The target is universal stress protein Slr1101 from Astrocoeniina, or possibly one domain of it.

Target sequence: MNNNTARERRVVIGVDRSQHSARAFQWYVKNMCNAETDRVLVVHAYERPAMAVYPYAHGHAYYEALQLSLKKDKKELEELWQNFEGKCKHYKLNYKLFKEESSRPGEAICKVASDEDAHVIVVGSRGCGTLRRTFLGSVSDYCLHQAHIPVAIIPPPS

Starting minibinder: MFSEEERKEILEVLRDNWPEVGFREDQVVSLVQVILDDDDPEDSIDPVHVEMKSGMVIFVRLDVVEELLANR

This is the structural model for those sequences.
Amino acid sequence: MNNNTARERRVVIGVDRSQHSARAFQWYVKNMCNAETDRVLVVHAYERPAMAVYPYAHGHAYYEALQLSLKKDKKELEELWQNFEGKCKHYKLNYKLFKEESSRPGEAICKVASDEDAHVIVVGSRGCGTLRRTFLGSVSDYCLHQAHIPVAIIPPPS
Amino acid sequence: MFSEEERKEILEVLRDNWPEVGFREDQVVSLVQVILDDDDPEDSIDPVHVEMKSGMVIFVRLDVVEELLANR
């Protein structure tokens, strides 16, 4: 007899500030999303600034330039999360944010997918119709090599 | 590269193992094996490439598919 209990679909979506990422998220919402059963795991990898170990040998001008750069990086990260969390709330998604400290975004995405037992990874690409890795982007290429679950690659607009 | 029988078997294992993804026969435009080589041949991989009517392209590693077929 058919079990009417809806099963949760766990979807990892890798995001950054690129237009490819924004298109992939929007495409997922428009074409793939089931808001009742989907749990959207939004993953972004960032690198921590090395501010705690700055050498004094560089002087005050270097310190001031570095502080401005760090402030800019923090603001950009906050804007990214405000954007994607705002989208999730606007579409009333069941979501969780994964703010991953890593120099390797694809690795962070695959780790979250494994840790959360995800069913599919969604990432954007520069060109889905190509057979060459150089058109996939570094994140999608890493996910193709490492993920043991399906990887959905969202094409750019034609 | 895949015979008609191989294609059907592959689609069945994908559907059975990831029903949440939606590998329905009426939604699949093509199912082929692609070669994704680079300058590091030890990292070469030949995934199964599934093109959906939506335009979405789904990749599953070939070794994963082969293990699923072997365990049927």
């Amino acid at each position: 007899m058919n079990n009417n209990t809806a099963r949760e679909r766990r979807v990892v979506i890798g995001v950054d500030r690129s237009q490819h990422s924004a298109r992939a998220f929007q495409w997922y919402v428009k074409n793939m999303c089931n808001a009742e059963t989907d749990r959207v795991l939004v993953v972004h990898a960032y690198e921590r600034p090395a501010m705690a170990v700055y050498p004094y040998a560089h002087g005050h001008a270097y310190y001031e330039a570095l502080q401005l750069s760090l402030k800019k990086d923090k603001k950009e990260l906050e804007e990214l999360w405000q954007n994607f969390e705002g989208k999730c709330k606007h579409y009333k998604l069941n979501y969780k944010l994964f703010k991953e400290e890593s120099s390797r975004p694809g690795e962070a995405i695959c780790k979250v997918a494994s840790d959360e037992d995800a069913h599919v990874i969604v990432v954007g690409s520069r060109g889905c119709g190509t057979l060459r890795r150089t058109f996939l982007g570094s994140v999608s290429d890493y996910c193709l090599h490492q993920a043991h679950i399906p990887v959905a690659i969202i094409p750019p607009p034609s | 590269m895949f015979s008609e029988e191989e294609r059907k078997e592959i689609l069945e294992v994908l559907r059975d193992n990831w029903p949440e993804v939606g590998f329905r026969e009426d939604q699949v435009v093509s199912l082929v094996q692609v070669i994704l080589d680079d300058d590091d041949p030890e990292d070469s991989i030949d995934p199964v490439h599934v093109e959906m009517k939506s335009g979405m392209v789904i990749f599953v590693r070939l070794d994963v598919v082969e293990e699923l077929l072997a365990n049927r």

Every structure and every change in binding described here comes from computation, not measurement.

## Design 1

Problem: Does the binder mutation W18Y lose or gain predicted affinity relative to the starting design, the first incumbent?

Solution: It loses a great deal of predicted affinity. W18 sits in a binder loop and packs against target I149 and P150. With tyrosine, the complex cannot be modelled reliably. The smaller ring may cover this nonpolar patch poorly, but no new contacts are available to check that.

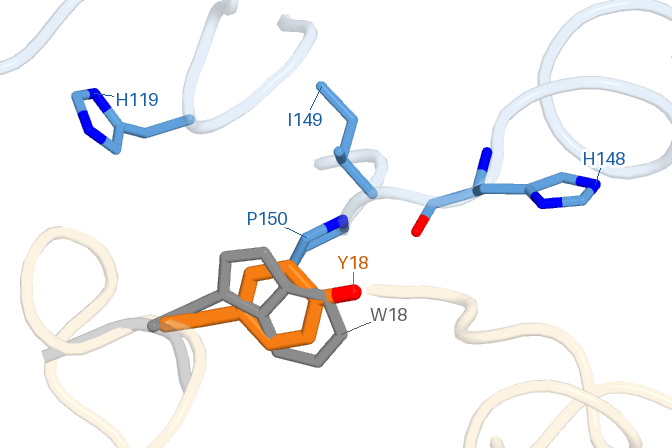
W18Y laid onto the earlier pose near target H119, H148, I149 and P150, with the old side chain gray, the new one orange and target residues blue. These views use one predicted model apiece and draw its polar contacts as dashes; only those that persist from model to model count as bonds in the text.

## Design 2

Problem: Is predicted binding impaired by F59Y?

Solution: Not at all; it is enhanced, and this design becomes the incumbent. In the binder's third strand, either ring rests on target L144 and I153 while the backbone hydrogen-bonds to that of target V151. Elsewhere, binder D38 loses its packing and salt bridge with target R133. These contacts do not explain the gain.

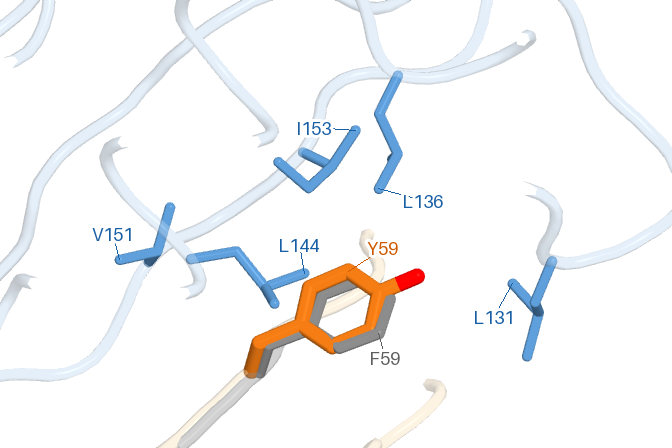
F59Y with target L131, L136, L144, V151 and I153.

## Design 3

Problem: Is I45E+R61Q likely to hurt the interaction with the target?

Solution: Yes, it is predicted to hurt. Binder I45, in the second strand, packs on target L144 and H145, whereas glutamate only grazes H145. In the third strand, glutamine gives up R61's hydrogen bond and packing with target H148. It keeps a bond to the target backbone at H145, adds others at Q146 and A147, and lies against H145 and Q146. Lost nonpolar packing, lost reach to H148, or both could be responsible.

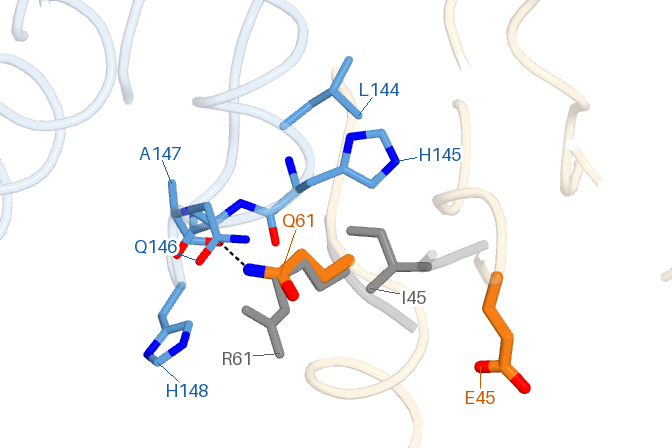
I45E+R61Q with target L144, H145, Q146, A147 and H148.

## Design 4

Problem: Does E20K damage the modelled interface?

Solution: Yes, predicted binding suffers badly. Binder E20, in a loop, packs against target R9 and H119 and makes a backbone hydrogen bond to R9. The lysine variant yields no trustworthy pose. A positive charge beside arginine could be a handicap in this particular design, but the cause remains uncertain.

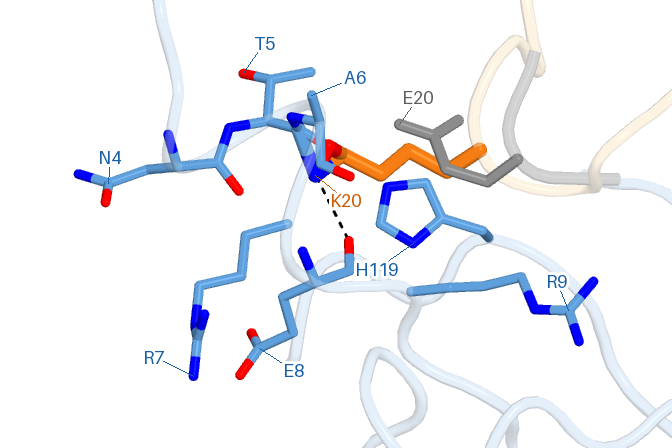
E20K with target N4 through R9 and H119.

## Design 5

Problem: What does I58A do to predicted affinity?

Solution: It reduces it. From the binder's third strand, I58 packs against target P150 and A152. Alanine merely brushes target V151 and A152, so its methyl group is probably too short to fill the space over this nonpolar surface.

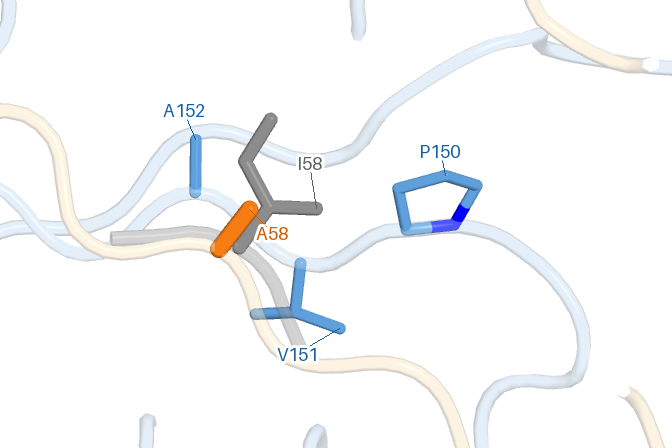
I58A with target P150, V151 and A152.

## Design 6

Problem: Does W18M lose or gain predicted affinity relative to the incumbent?

Solution: It loses predicted affinity. Methionine keeps tryptophan's contact with target P150 but not with I149, and binder R61 loses its hydrogen bond to target H148. Being hydrophobic is apparently not enough here; the broad indole ring seems to matter.

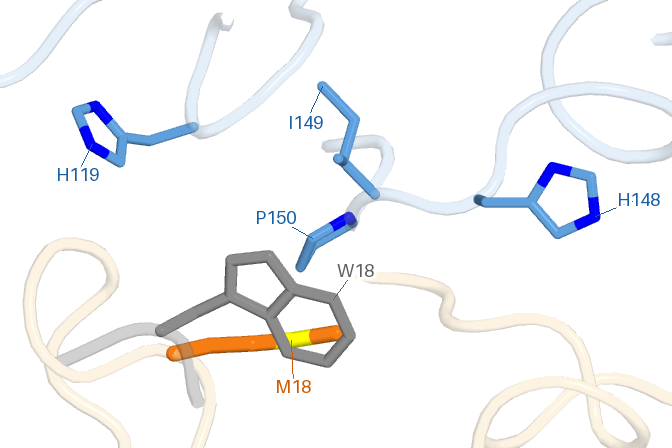
W18M with target H119, H148, I149 and P150.

## Design 7

Problem: Is predicted binding impaired by V57L?

Solution: No, it is roughly preserved, and the incumbent stays. This third-strand binder residue pairs with target I153 through a backbone hydrogen bond, which leucine makes just as valine does. That probably explains the tolerance. Binder L36 and Y59 gain packing on target L131, with no clear benefit.

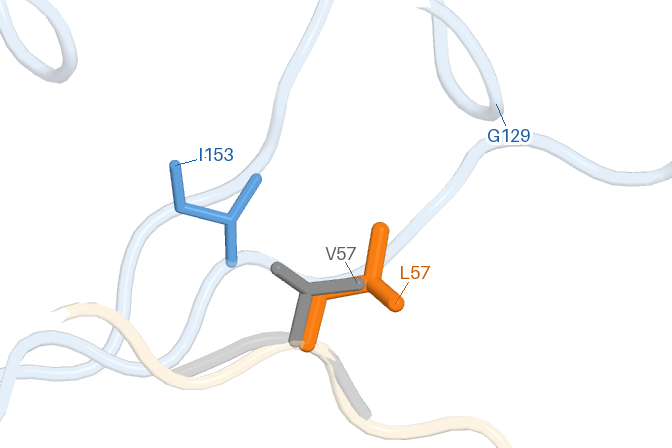
V57L with target G129 and I153.

## Design 8

Problem: Is E20A+Y59F likely to hurt the interaction?

Solution: Yes, it is predicted to hurt severely. Alanine keeps E20's packing and backbone hydrogen bond with target R9 but no longer reaches target H119. Binder M56 also comes away from target M32. Y59F leaves its own contacts unchanged, yet undoes the favorable mutation of design 2, so the loss cannot be assigned to E20A alone.

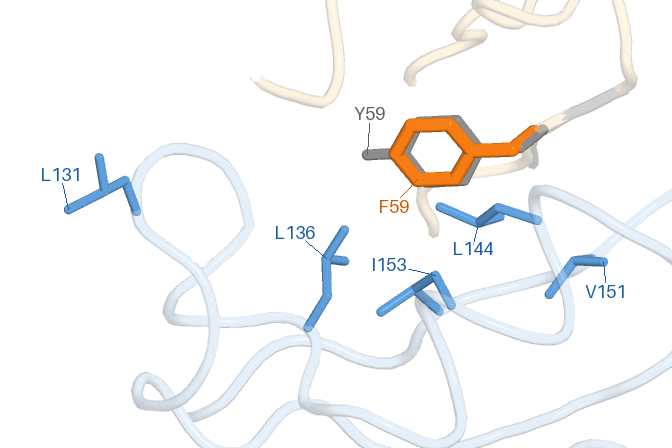
Y59F with target L131, L136, L144, V151 and I153.

## Design 9

Problem: Does P47H damage the modelled interface?

Solution: No, it likely benefits binding, and the new incumbent carries F59Y+P47H. Proline, in the binder's second strand, makes no lasting target contact. Histidine packs against target L144 and hydrogen-bonds to its backbone, plausibly helping because its ring can do both jobs. Meanwhile, binder I45 gives up its packing on L144, and binder V21 settles against target H119.

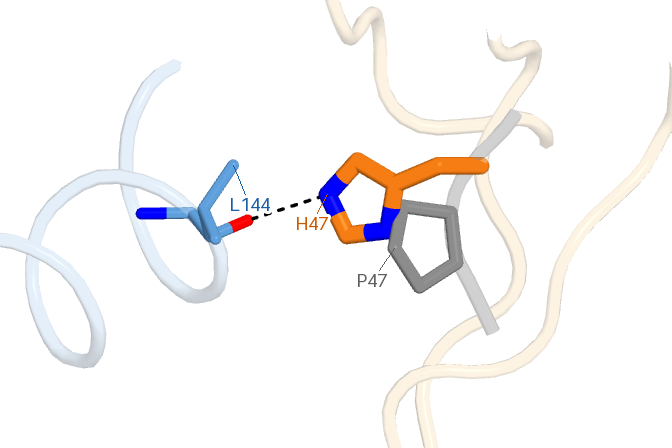
P47H with target L144.

## Design 10

Problem: What does E20K+D43T do to predicted affinity?

Solution: It leaves it about the same, so neither mutation is kept. In this incumbent, binder E20 has a salt bridge to target R7 and a hydrogen bond to target H119. Lysine loses both, but keeps the backbone bond to R9, bonds to the backbone of target A6, and lies along target R7, E8, R9 and H119. Binder V21 leaves H119.

In another binder loop, T43 makes a backbone hydrogen bond to target H145, which D43 hardly contacts. Either D43T or the earlier P47H could explain the contrast with design 4, so lysine's effect appears to depend on context.

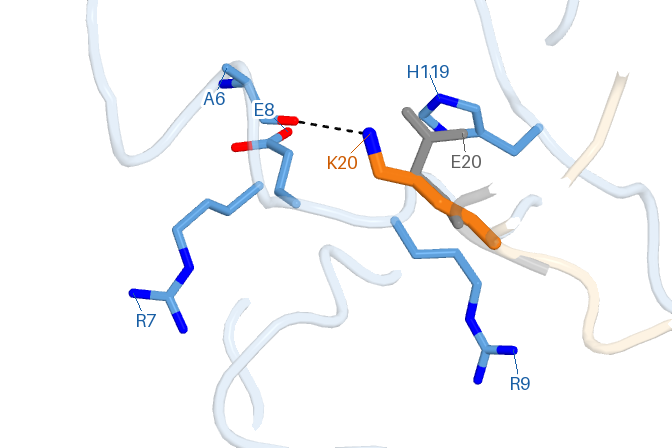
E20K with target A6, R7, E8, R9 and H119.

## Design 11

Problem: Does W18N+G55F lose or gain predicted affinity?

Solution: It loses predicted affinity heavily. Asparagine retains contact with target P150 but drops I149. In the binder's third strand, G55 only skims target W27, while phenylalanine packs on target P155. Binder S54 gains packing on W27, and binder V21 leaves target H119. Losing tryptophan is costly in designs 1 and 6, but G55F may contribute too.

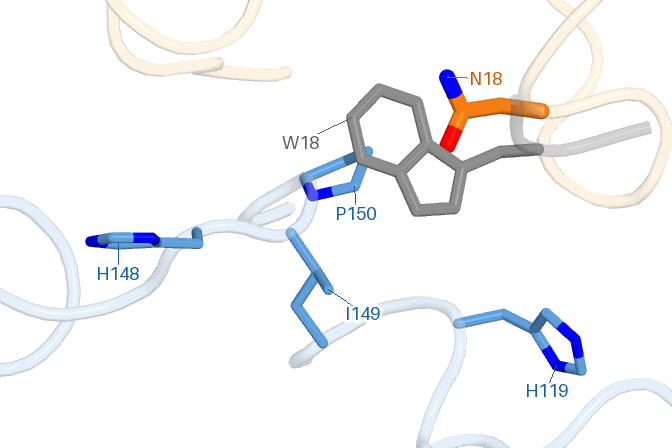
W18N with target H119, H148, I149 and P150.

## Design 12

Problem: Is predicted binding impaired by F23L?

Solution: Yes, it is impaired. F23 reaches from a binder loop to target P150, whereas leucine finds no stable contact. Binder V21 shifts from target H119 to P150, binder I58 loses P150, and binder E20 loses its hydrogen bond to H119. Aromatic rings pack well against proline, and this one may also hold its neighbors in place.

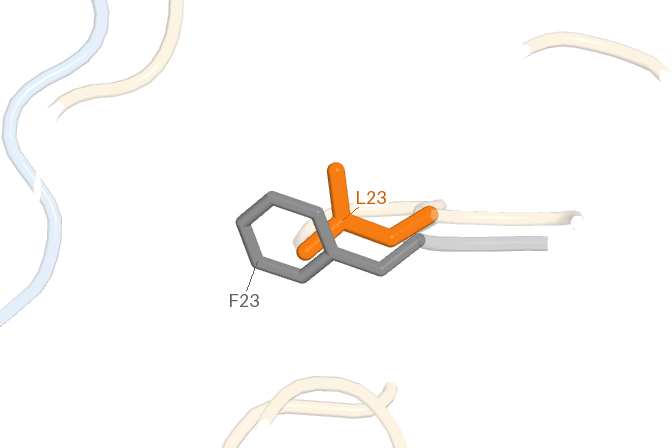
F23L with the old binder laid onto the new pose and no target residue near enough to draw.

## Design 13

Problem: Is V64A likely to hurt the interaction?

Solution: Yes, it is expected to hurt. V64, in the binder's second helix, rests against target H148, and alanine scarcely reaches it. Valine's branched side chain probably supplies useful packing against the histidine ring.

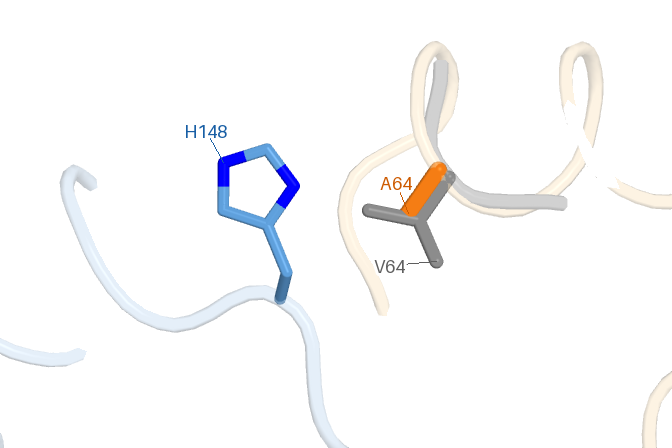
V64A with target H148.

## Design 14

Problem: Does W18L+E20Y damage the modelled interface?

Solution: Yes, predicted binding suffers greatly. Leucine keeps target P150 but loses I149. Tyrosine packs on target R9 and M32, giving up E20's salt bridge to target R7 and its hydrogen bonds to R9 and H119. Binder V21, F23 and M56 also lose their packing on target H119, P150 and M32, respectively. The disruption is broad, and the two mutations' shares cannot be separated.

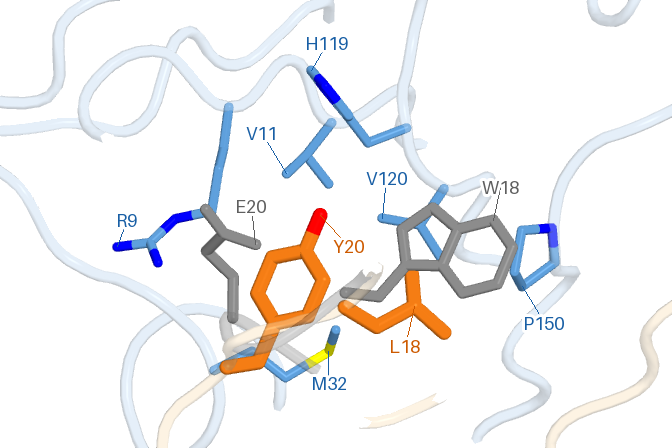
W18L+E20Y, with the old binder laid onto the new pose, near target R9, V11, M32, H119, V120 and P150.

## Design 15

Problem: What does V64N do to predicted affinity?

Solution: It reduces it. Asparagine only brushes target A147 and H148, where valine packs on H148. Binder R61 also loses its packing on H148, and binder V21 its packing on target H119. Together with V64A, this suggests that the position needs nonpolar bulk, which a polar group of similar size cannot replace.

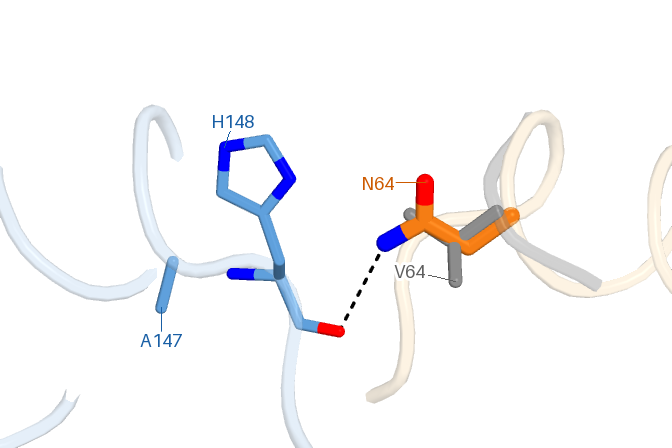
V64N with target A147 and H148.

## Design 16

Problem: Does P19Y lose or gain predicted affinity?

Solution: The prediction shows neither a clear gain nor a clear loss, and the incumbent stays. Proline, in the binder loop beside W18, has no persistent target contact. Tyrosine packs against target R7, but this added contact seems to be worth little.

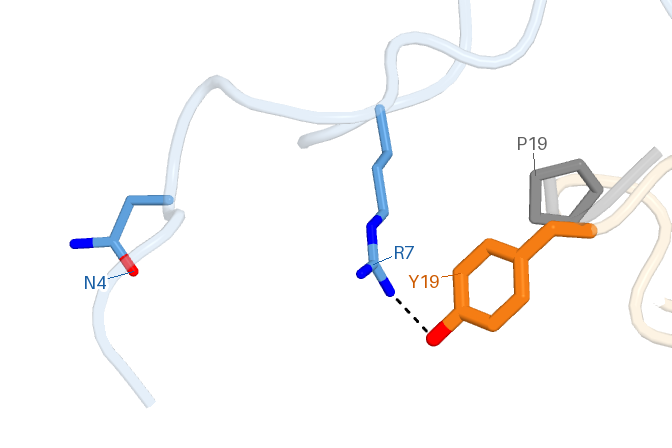
P19Y with target N4 and R7.

## Design 17

Problem: Is predicted binding impaired by D43W+S54V?

Solution: Not at all; it is enhanced, and both mutations join the incumbent. Both lie in binder loops. W43 makes a backbone hydrogen bond to target H145, which D43 only grazes, though T43 in design 10 shows that this bond does not require tryptophan. V54 packs on target W27, where serine only skims W27 and N31, and a nonpolar side chain plausibly suits that ring. Binder M56 loses contact with target A152. Neither mutation is tested alone, so the credit belongs to the pair.

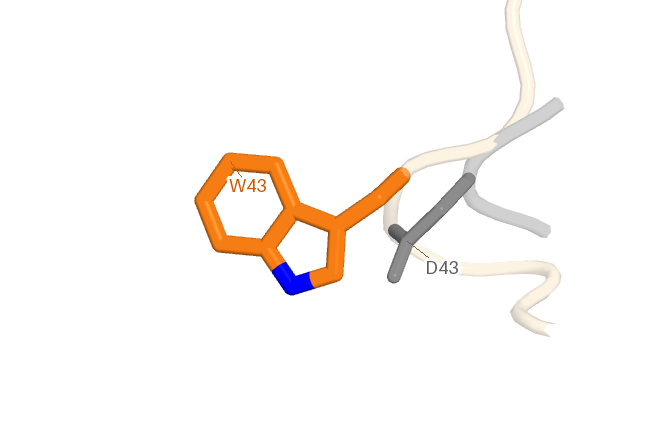
D43W, with no target residue near enough to draw.

## Design 18

Problem: Is G55M likely to hurt the interaction?

Solution: Yes, it is predicted to hurt severely. Binder G55 has only glancing contact with target P155, and methionine does little more, brushing target W27 and P155. The contacts do not explain so large a loss. Glycine may permit a backbone shape that other residues strain, an idea also compatible with design 11.

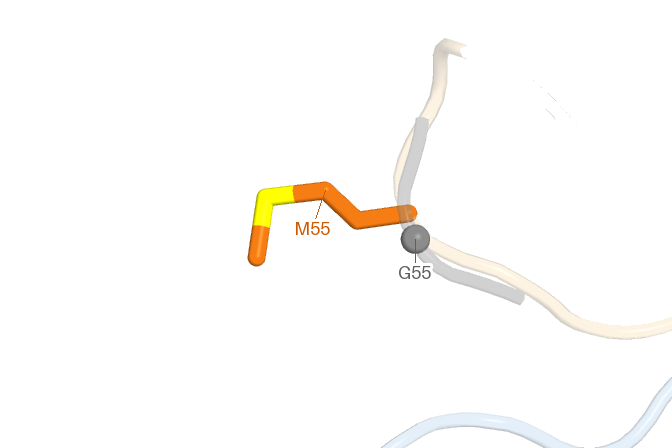
G55M, with no target residue near enough to draw.

## What the target favors

The best design overall is design 17, which carries D43W+P47H+S54V+F59Y and is predicted to bind far better than the starting design.

Final sequence: MFSEEERKEILEVLRDNWPEVGFREDQVVSLVQVILDDDDPEWSIDHVHVEMKVGMVIYVRLDVVEELLANR

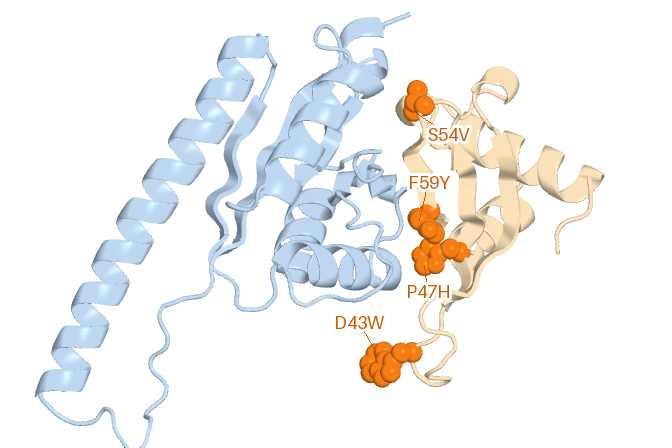
The final complex, with the target pale blue, the binder pale orange and side chains that differ from the start shown as orange spheres.

The predictions favor a binder strand that pairs with the target's strand, through backbone hydrogen bonds from binder positions 57 and 59 to target I153 and V151. Position 57 accepts valine or leucine, while position 59 prefers tyrosine to phenylalanine over target L144 and I153. Around target P150, they favor large nonpolar side chains: binder W18, which also covers target I149, along with F23 and I58. Binder V60 packs there too, but is untested.

Along target L144 to H148, the predictions favor histidine at binder position 47 and valine at 64. Binder I45 and R61 are supported only as a pair, as are W43, by target H145, and V54, on target W27. Beside target R9 and H119, glutamate is the safest choice at binder position 20, although lysine is tolerated in one setting.

The predictions argue against shrinking binder W18, F23, I58 or V64, making position 64 polar, or putting a bulky side chain in place of G55. An added contact alone, as with P19Y, need not improve predicted binding.